# Fitting a nanobody to a bacterial adenylyltransferase

A histidine on a helix, beside a glycine-rich strand and loop, marks the binding site on this target, a probable bacterial nicotinate-nucleotide adenylyltransferase. The binder is a nanobody whose third complementarity-determining region (CDR3) reaches into that site. All structures and outcomes here are computed by a predictive model, not measured.

Target sequence: MDNKKKERAGLFGGTFDPVHLGHLRAAEEIREQLSLDMVYFIPAAIPPHKNTTHTTPSGQRLDMLRLAVAENPRFDICDYELGKSTLSYTVETLRHLNELNPDSDYYFIVGNELFGEIETWKEYRGLFRLANFAVITRPGYSDANEAKLPLALENDFSYYKEKDDVRFYIDKNSKLIAFSKIRGLEISSTEIRRYVKSGRSIKYLVPASVEEYILSNNIYKTEEYL

Starting nanobody: QVQLQESGGGLVQPGGSLTLSCAASGYTSSIVVDGWFRQAPGKENEGVAAIDVEDGSTTYADSVKGRFTISRDNAKDTVYLRMNSLKPEDTAIYYCASEVEIFGGFDTEWYWGQGTQVTVSS

Backbone model:
Amino acid sequence: MDNKKKERAGLFGGTFDPVHLGHLRAAEEIREQLSLDMVYFIPAAIPPHKNTTHTTPSGQRLDMLRLAVAENPRFDICDYELGKSTLSYTVETLRHLNELNPDSDYYFIVGNELFGEIETWKEYRGLFRLANFAVITRPGYSDANEAKLPLALENDFSYYKEKDDVRFYIDKNSKLIAFSKIRGLEISSTEIRRYVKSGRSIKYLVPASVEEYILSNNIYKTEEYL
Amino acid sequence: QVQLQESGGGLVQPGGSLTLSCAASGYTSSIVVDGWFRQAPGKENEGVAAIDVEDGSTTYADSVKGRFTISRDNAKDTVYLRMNSLKPEDTAIYYCASEVEIFGGFDTEWYWGQGTQVTVSS
Repeated sequence: MDNKKKERAGLFGGTFDPVHLGHLRAAEEIREQLSLDMVYFIPAAIPPHKNTTHTTPSGQRLDMLRLAVAENPRFDICDYELGKSTLSYTVETLRHLNELNPDSDYYFIVGNELFGEIETWKEYRGLFRLANFAVITRPGYSDANEAKLPLALENDFSYYKEKDDVRFYIDKNSKLIAFSKIRGLEISSTEIRRYVKSGRSIKYLVPASVEEYILSNNIYKTEEYL
Repeated sequence: QVQLQESGGGLVQPGGSLTLSCAASGYTSSIVVDGWFRQAPGKENEGVAAIDVEDGSTTYADSVKGRFTISRDNAKDTVYLRMNSLKPEDTAIYYCASEVEIFGGFDTEWYWGQGTQVTVSS
């Protein structure tokens, strides 16, 4: 029986406030390294302390994300978390996606710093029945060379192989943890928001369409926290 | 994950003072901004004050300028809101929140406390 080709899809969660070239480069590098068909960007909802009854902050983040991914046919958006009125746990999002697309092979993309705390995630062992994980490490001081399987997972995953700067671990169900070294770009959403507030240029830190959206709508120009 | 615990709320007379505190624990080395937000009955959530952890710069809502002071003890990962000259309009649930870096700093995520009630009433 031949294996039908499954869609291999990356899942890239974040706040994207705003989305920038660092996000887009990281997603594209992971897509190539793991030979993914698509990367879905999953913007986070506003926390449940009765975020406002209007959707302007989430709506603007979604607008910018749409502009950013429109340039790449291999990128798309999963707005599931924005449609919820409560805090989204990763396990709930993964469960939903598997119900919608049972023939997809998901790679949840996460930073090494958060992956090191995987045992604090809701139902964390169950996550690995729902998706593979792509753990990003970037060239820099220690994190790229010190990315290791968290202690909580040592009995569940074994070393599998290395290929193209990716170190793979595998479990009994053939699910993978891929430690992926990426080049990336040193750009941050916080830096972009500070630049806009102080009147500095953000050109070439974000796609031109995102820059135009930010400026035209006066986003981040005043006390974004207040 | 970052965990936030507020304290210091309560009932106070108009013109009085309170100091709120919020202790952060967990993955606190990546906190870049701490803030106080509030929600009055029947009103939208609003920002009150924020402090940048790196350079200490502060921002205040117009309605509280000159009366409220945000400060941070970096050694304890604790942020404070000193509230003076309190008015009935300041009655609200006050939430602390922290903006935390993720993905080695190219994105951030907000974590919120559970809130503490401040009631200003004669």

Numbering runs sequentially along each chain, without an antibody scheme. At the start, binder Phe103 and Phe106 rest on largely nonpolar target surfaces, while binder Asp107 hydrogen-bonds to that histidine, His23. Each round alters the working design, the best so far, and is compared with it.

## Round 1: Position 106

Replacing Phe106 with Met in CDR3 is predicted to stabilize the complex. The ring lay against target Phe12, His20, His23, Ala26 and Arg138. Methionine settles against Gly22, His23 and Ala26, keeping the backbone hydrogen bonds to target His20 and Ser189. A flexible, unbranched chain may fit this helix more comfortably. Met106 enters the working design.

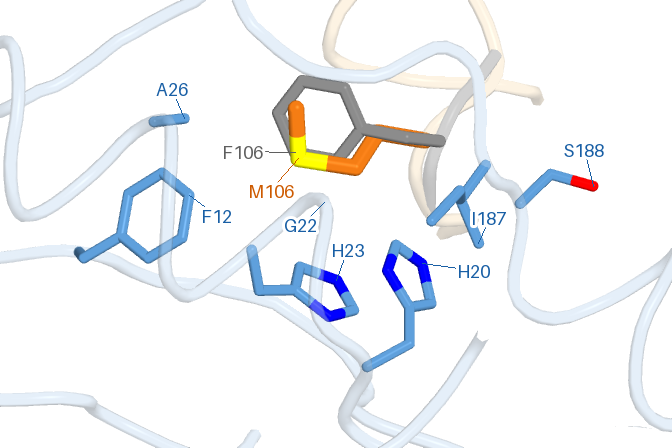
Phe106 to Met near target His20, Gly22, His23 and Ala26, with the old side chain gray, the new one orange and target residues blue. Each close-up shows one of several predicted models, with close polar atoms joined by dashes; the text counts only contacts that most of the models share.

## Round 2: Position 107

Changing Asp107 to Leu in CDR3 is strongly disfavored by the calculation. Aspartate hydrogen-bonds to target His23 and the backbone of Thr15 and Phe16, a natural setting for a carboxylate. Leucine's side chain cannot make such bonds, which probably explains why no reliable binding arrangement emerges. Asp107 stays.

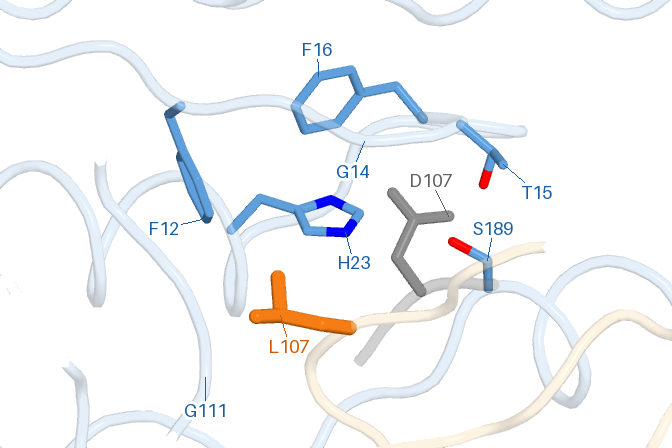
Asp107 to Leu, with target Thr15, Phe16 and His23.

## Round 3: Positions 33 and 53

With Val33 to Glu in CDR1 and Val53 to Ile in CDR2, the modelled interaction gets stronger. Val33 touched target Tyr225, whereas Glu33 finds no consistent partner here, and position 53 has none before or after. The nanobody shifts, bringing its Trp110 against target Ile46. These contacts do not explain the gain or divide the credit. Both replacements carry forward.

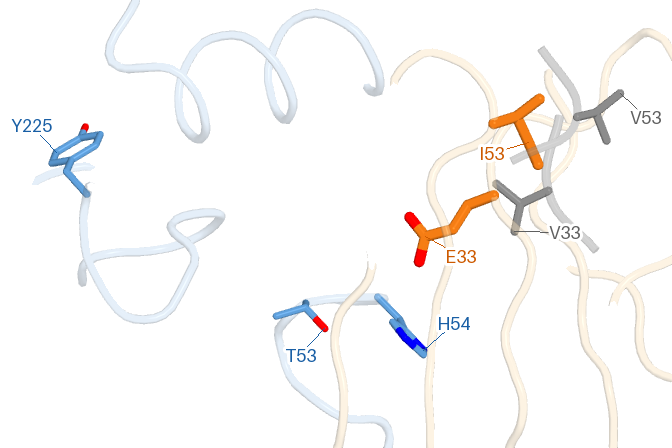
Val33 to Glu and Val53 to Ile, with target Thr53, His54 and Tyr225.

## Round 4: Positions 57 and 111

Ser57 to Thr in CDR2, paired with Tyr111 to Phe in CDR3, leaves predicted binding about the same. Serine's hydrogen bond to target Lys197 dwindles to a glancing contact, and the tyrosine's faint touch on target Leu114 disappears. Both contacts seem peripheral. Neither replacement is kept.

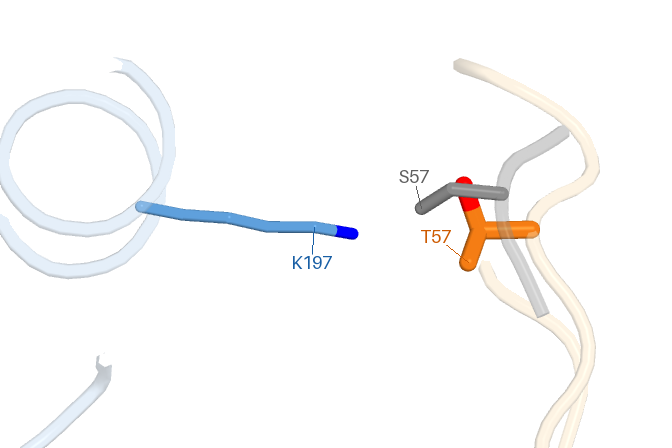
Ser57 to Thr beside target Lys197.

## Round 5: Positions 35 and 107

Combining Gly35 to Asn in CDR1 with Asp107 to Glu is computed to be unfavorable. Asn35 brushes target Thr53, where glycine had no regular contact. Glu107 preserves aspartate's hydrogen bonds, but neighboring Met106 loses its backbone bond to target Ser189 and gains one to His23. The longer acid may displace the loop, although Asn35 could also be responsible. The pair is dropped.

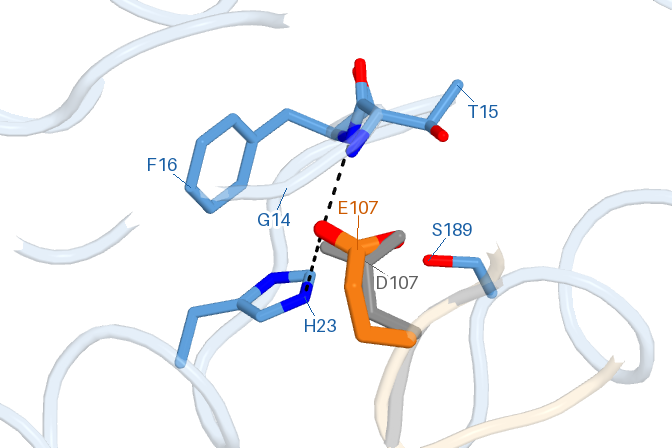
Asp107 to Glu, with target Thr15, Phe16, His23 and Ser189.

## Round 6: Positions 99 and 106

A variant with Glu99 to Pro and Met106 to Ala, both in CDR3, is predicted to bind far worse. Proline gives up the salt bridge to target Arg193. Alanine keeps the backbone bonds but no longer fills the space against target Gly22, His23 and Ala26, and the nanobody shifts. Either loss could matter, and both replacements are discarded.

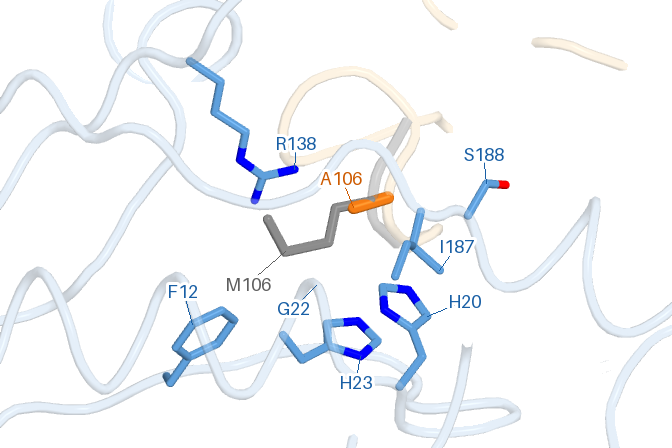
Met106 to Ala, with target His20, Gly22 and His23.

## Round 7: Positions 27 and 30

In CDR1, Tyr27 to Asp together with Ser30 to Arg is favored by the calculation. Arg30 reaches target Glu113, where serine had no lasting contact, and binder Gln1 gains a backbone hydrogen bond to target Glu117. Asp27, however, trades tyrosine's packing on Glu117 for an encounter between like charges. Arginine plausibly suits this acidic helix, but its contribution is not isolated. Both join the working design.

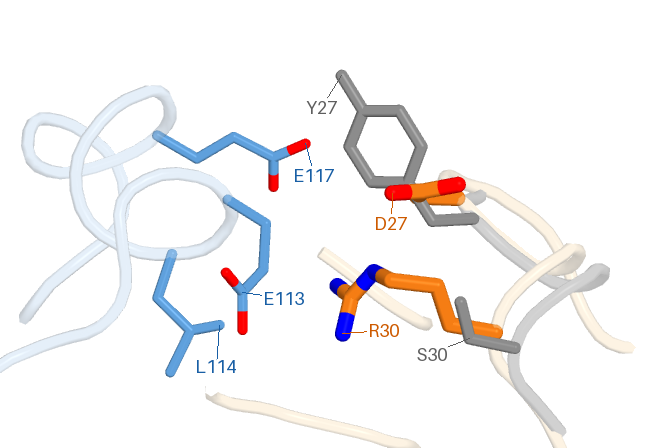
Tyr27 to Asp and Ser30 to Arg, with target Glu113, Leu114 and Glu117.

## Round 8: Positions 103 and 108

The CDR3 replacements Phe103 to Tyr and Thr108 to Ile are predicted to destabilize the complex greatly. Phenylalanine nestles among target Phe12, Ile109, Val110, Gly111 and Ile136. Tyrosine hydrogen-bonds to the target Gly13 backbone but loses Ile109. Ile108 retains threonine's backbone bond to target Thr15 and adds packing there. Meanwhile, binder Asp52 and Glu54 lose their salt bridges to target Arg194. The hydroxyl may fit poorly in the greasy pocket, though Ile108 cannot be cleared. Neither is retained.

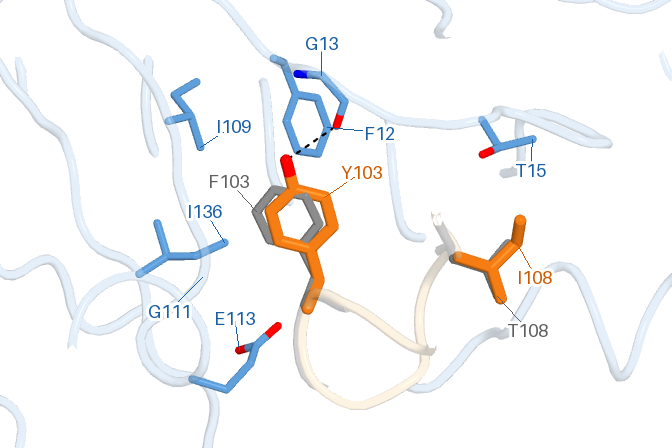
Phe103 to Tyr and Thr108 to Ile, with target Phe12, Gly13, Thr15, Ile109 and Ile136.

## Round 9: Position 99

When Glu99 alone changes to Leu, the modelled interaction gets much weaker. The salt bridge to target Arg193 becomes a slight touch, and the bonds from binder Lys65 to target Glu223 and binder Gly105 to target Ser188 also vanish. Together with round 6, this suggests that the negative charge helps anchor CDR3. Glu99 remains.

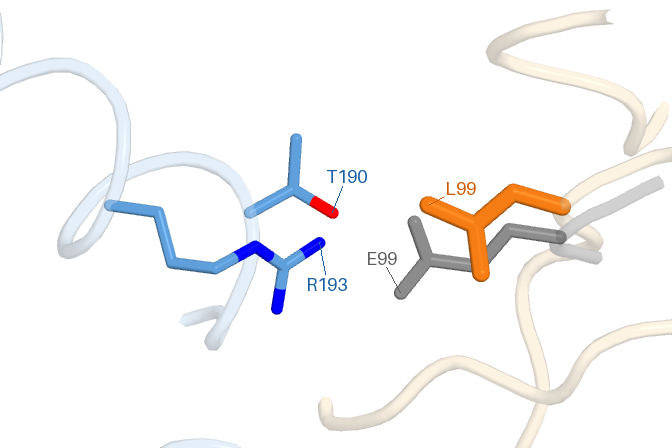
Glu99 to Leu, with target Thr190 and Arg193.

## Round 10: Position 105

Gly105 to Pro, in the middle of CDR3, is computed to be highly unfavorable. Glycine's backbone hydrogen-bonds to target Ser188. Proline instead contacts target Phe12, Ala26 and Ile136 as the nanobody moves. Its rigid ring and missing amide hydrogen probably disrupt a turn that glycine allows, outweighing the new packing. Glycine is kept.

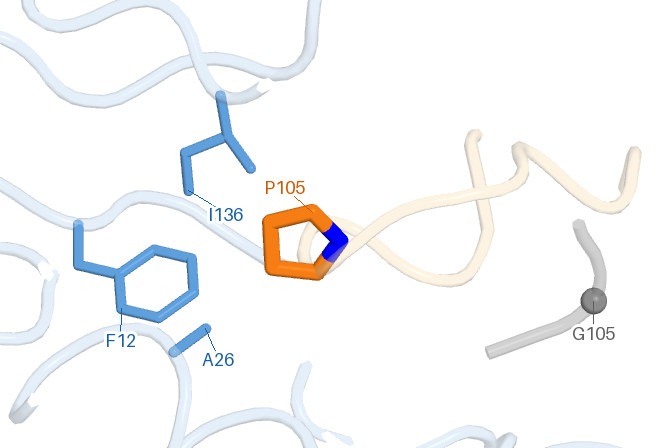
Gly105 to Pro with target Phe12, Ala26 and Ile136, the old binder overlaid on the new pose.

## Round 11: Positions 105 and 107

The calculation strongly disfavors Gly105 to Pro combined with Asp107 to Tyr. No trustworthy placement results, so new contacts cannot be read. Proline was already costly alone, and tyrosine removes the carboxylate held by target Thr15, Phe16 and His23. The working design is unchanged.

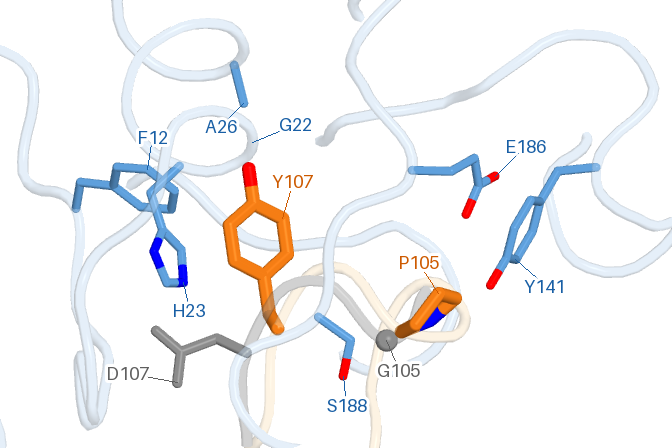
Asp107 to Tyr and Gly105 to Pro, with target Phe12, His23, Ala26 and Ser188.

## Round 12: Positions 33 and 104

Glu33 to Arg in CDR1 with Gly104 to Ser in CDR3 is computed to be roughly neutral. In the current working design, Glu33 hydrogen-bonds to target His54; arginine instead sits near the like-charged target Arg193. Ser104 rests against target Tyr141, giving up glycine's backbone bonds to it and Arg138. Binder Trp112 gains contact with target Pro48, so losses and gains may offset. The pair is not adopted.

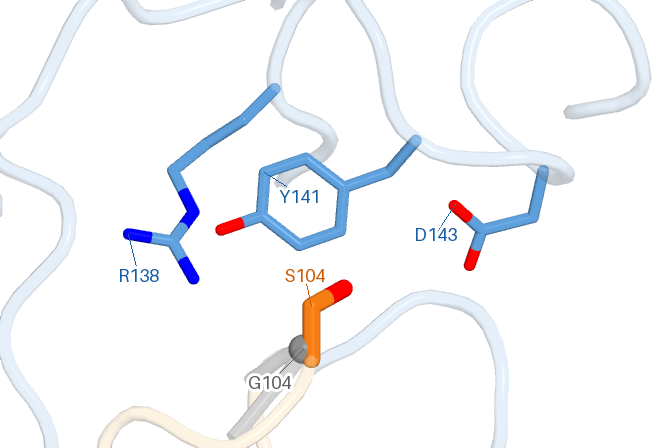
Gly104 to Ser, with target Arg138, Tyr141 and Asp143.

## Round 13: Positions 102 and 107

With Ile102 to Leu and Asp107 to Pro in CDR3, the nanobody is predicted to bind much worse. Ile102 lay against target Leu114, but the variant cannot be positioned with confidence. Losing aspartate's hydrogen bonds is the likelier cause, given round 2, though the conservative leucine replacement is untested alone. Both are rejected.

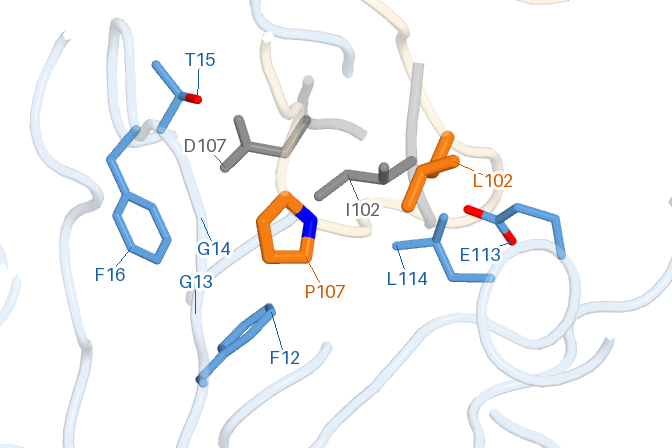
Asp107 to Pro and Ile102 to Leu, overlaid on the earlier design's pose, with target Thr15, Phe16 and Leu114.

## Round 14: Positions 33 and 107

Glu33 to Gln alongside Asp107 to Tyr sharply weakens the modelled interaction. Again, no dependable arrangement is found. Glutamine could in principle still bond to target His54, and position 33 accepted arginine in round 12, so suspicion falls on the bulky ring replacing the acid beside target His23. The working design stands.

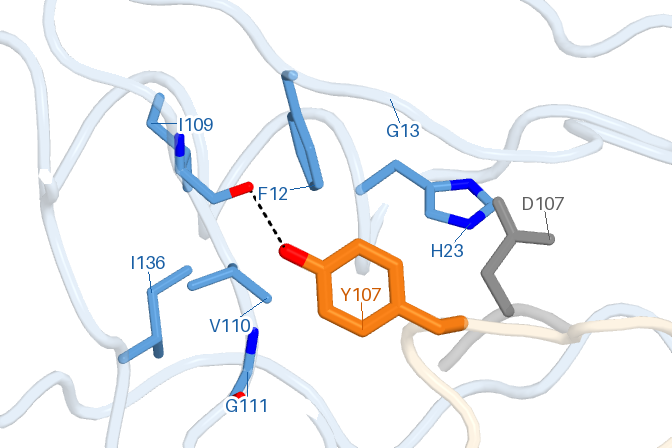
Asp107 to Tyr, with target Phe12, Gly13, His23 and Ile109.

## Round 15: Positions 104 and 106

Gly104 to Met plus Met106 to His is predicted to be severely destabilizing. Met104 adds packing on target Gly111, Asn112, Thr137, Arg138 and Tyr141 but loses the backbone bond to Tyr141. His106 bonds to the target Ile187 backbone while abandoning His23 and Ala26. The nanobody shifts, and its Gly105 releases target Ser188. Crowding at 104 or a polar ring at 106 could be responsible. Neither carries forward.

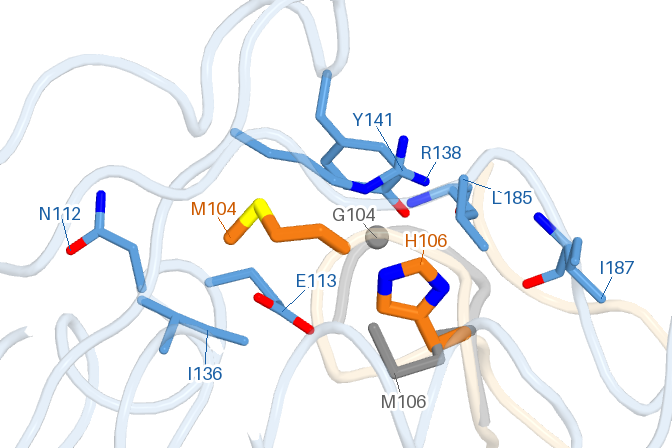
Met106 to His and Gly104 to Met, with target Asn112, Arg138, Tyr141 and Ile187.

## The resulting design

The best design, from round 7, carries Asp27, Arg30, Glu33, Ile53 and Met106. It is predicted to bind far better than the starting nanobody, with a confidently modelled interface.

Final nanobody: QVQLQESGGGLVQPGGSLTLSCAASGDTSRIVEDGWFRQAPGKENEGVAAIDIEDGSTTYADSVKGRFTISRDNAKDTVYLRMNSLKPEDTAIYYCASEVEIFGGMDTEWYWGQGTQVTVSS

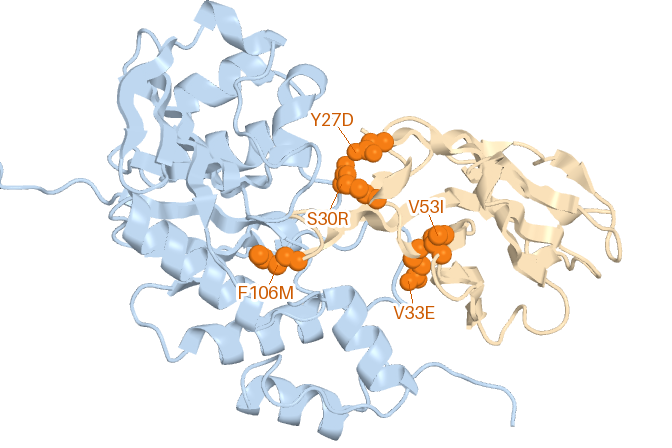
The whole final complex, with the target pale blue, the binder pale orange and side chains that differ from the start as orange spheres.

## What the target wants

The predictions favor an interface carried by CDR3. Binder position 107 needs an acid facing target Thr15, Phe16 and His23, with aspartate the best supported. Position 99 needs its glutamate opposite target Arg193, and 105 favors glycine over proline. Methionine suits 106 better than phenylalanine. On evidence from paired replacements, the pocket at 103 prefers phenylalanine and position 104 a small residue.

At the rim, the favored design sets binder Arg30 against target Glu113, and binder Asp52 and Glu54 against target Arg194, while positions 33, 57 and 111 appear more forgiving. The predictions argue against removing the acids at 99 and 107, stiffening the loop with proline, or adding packing at the expense of its existing hydrogen bonds.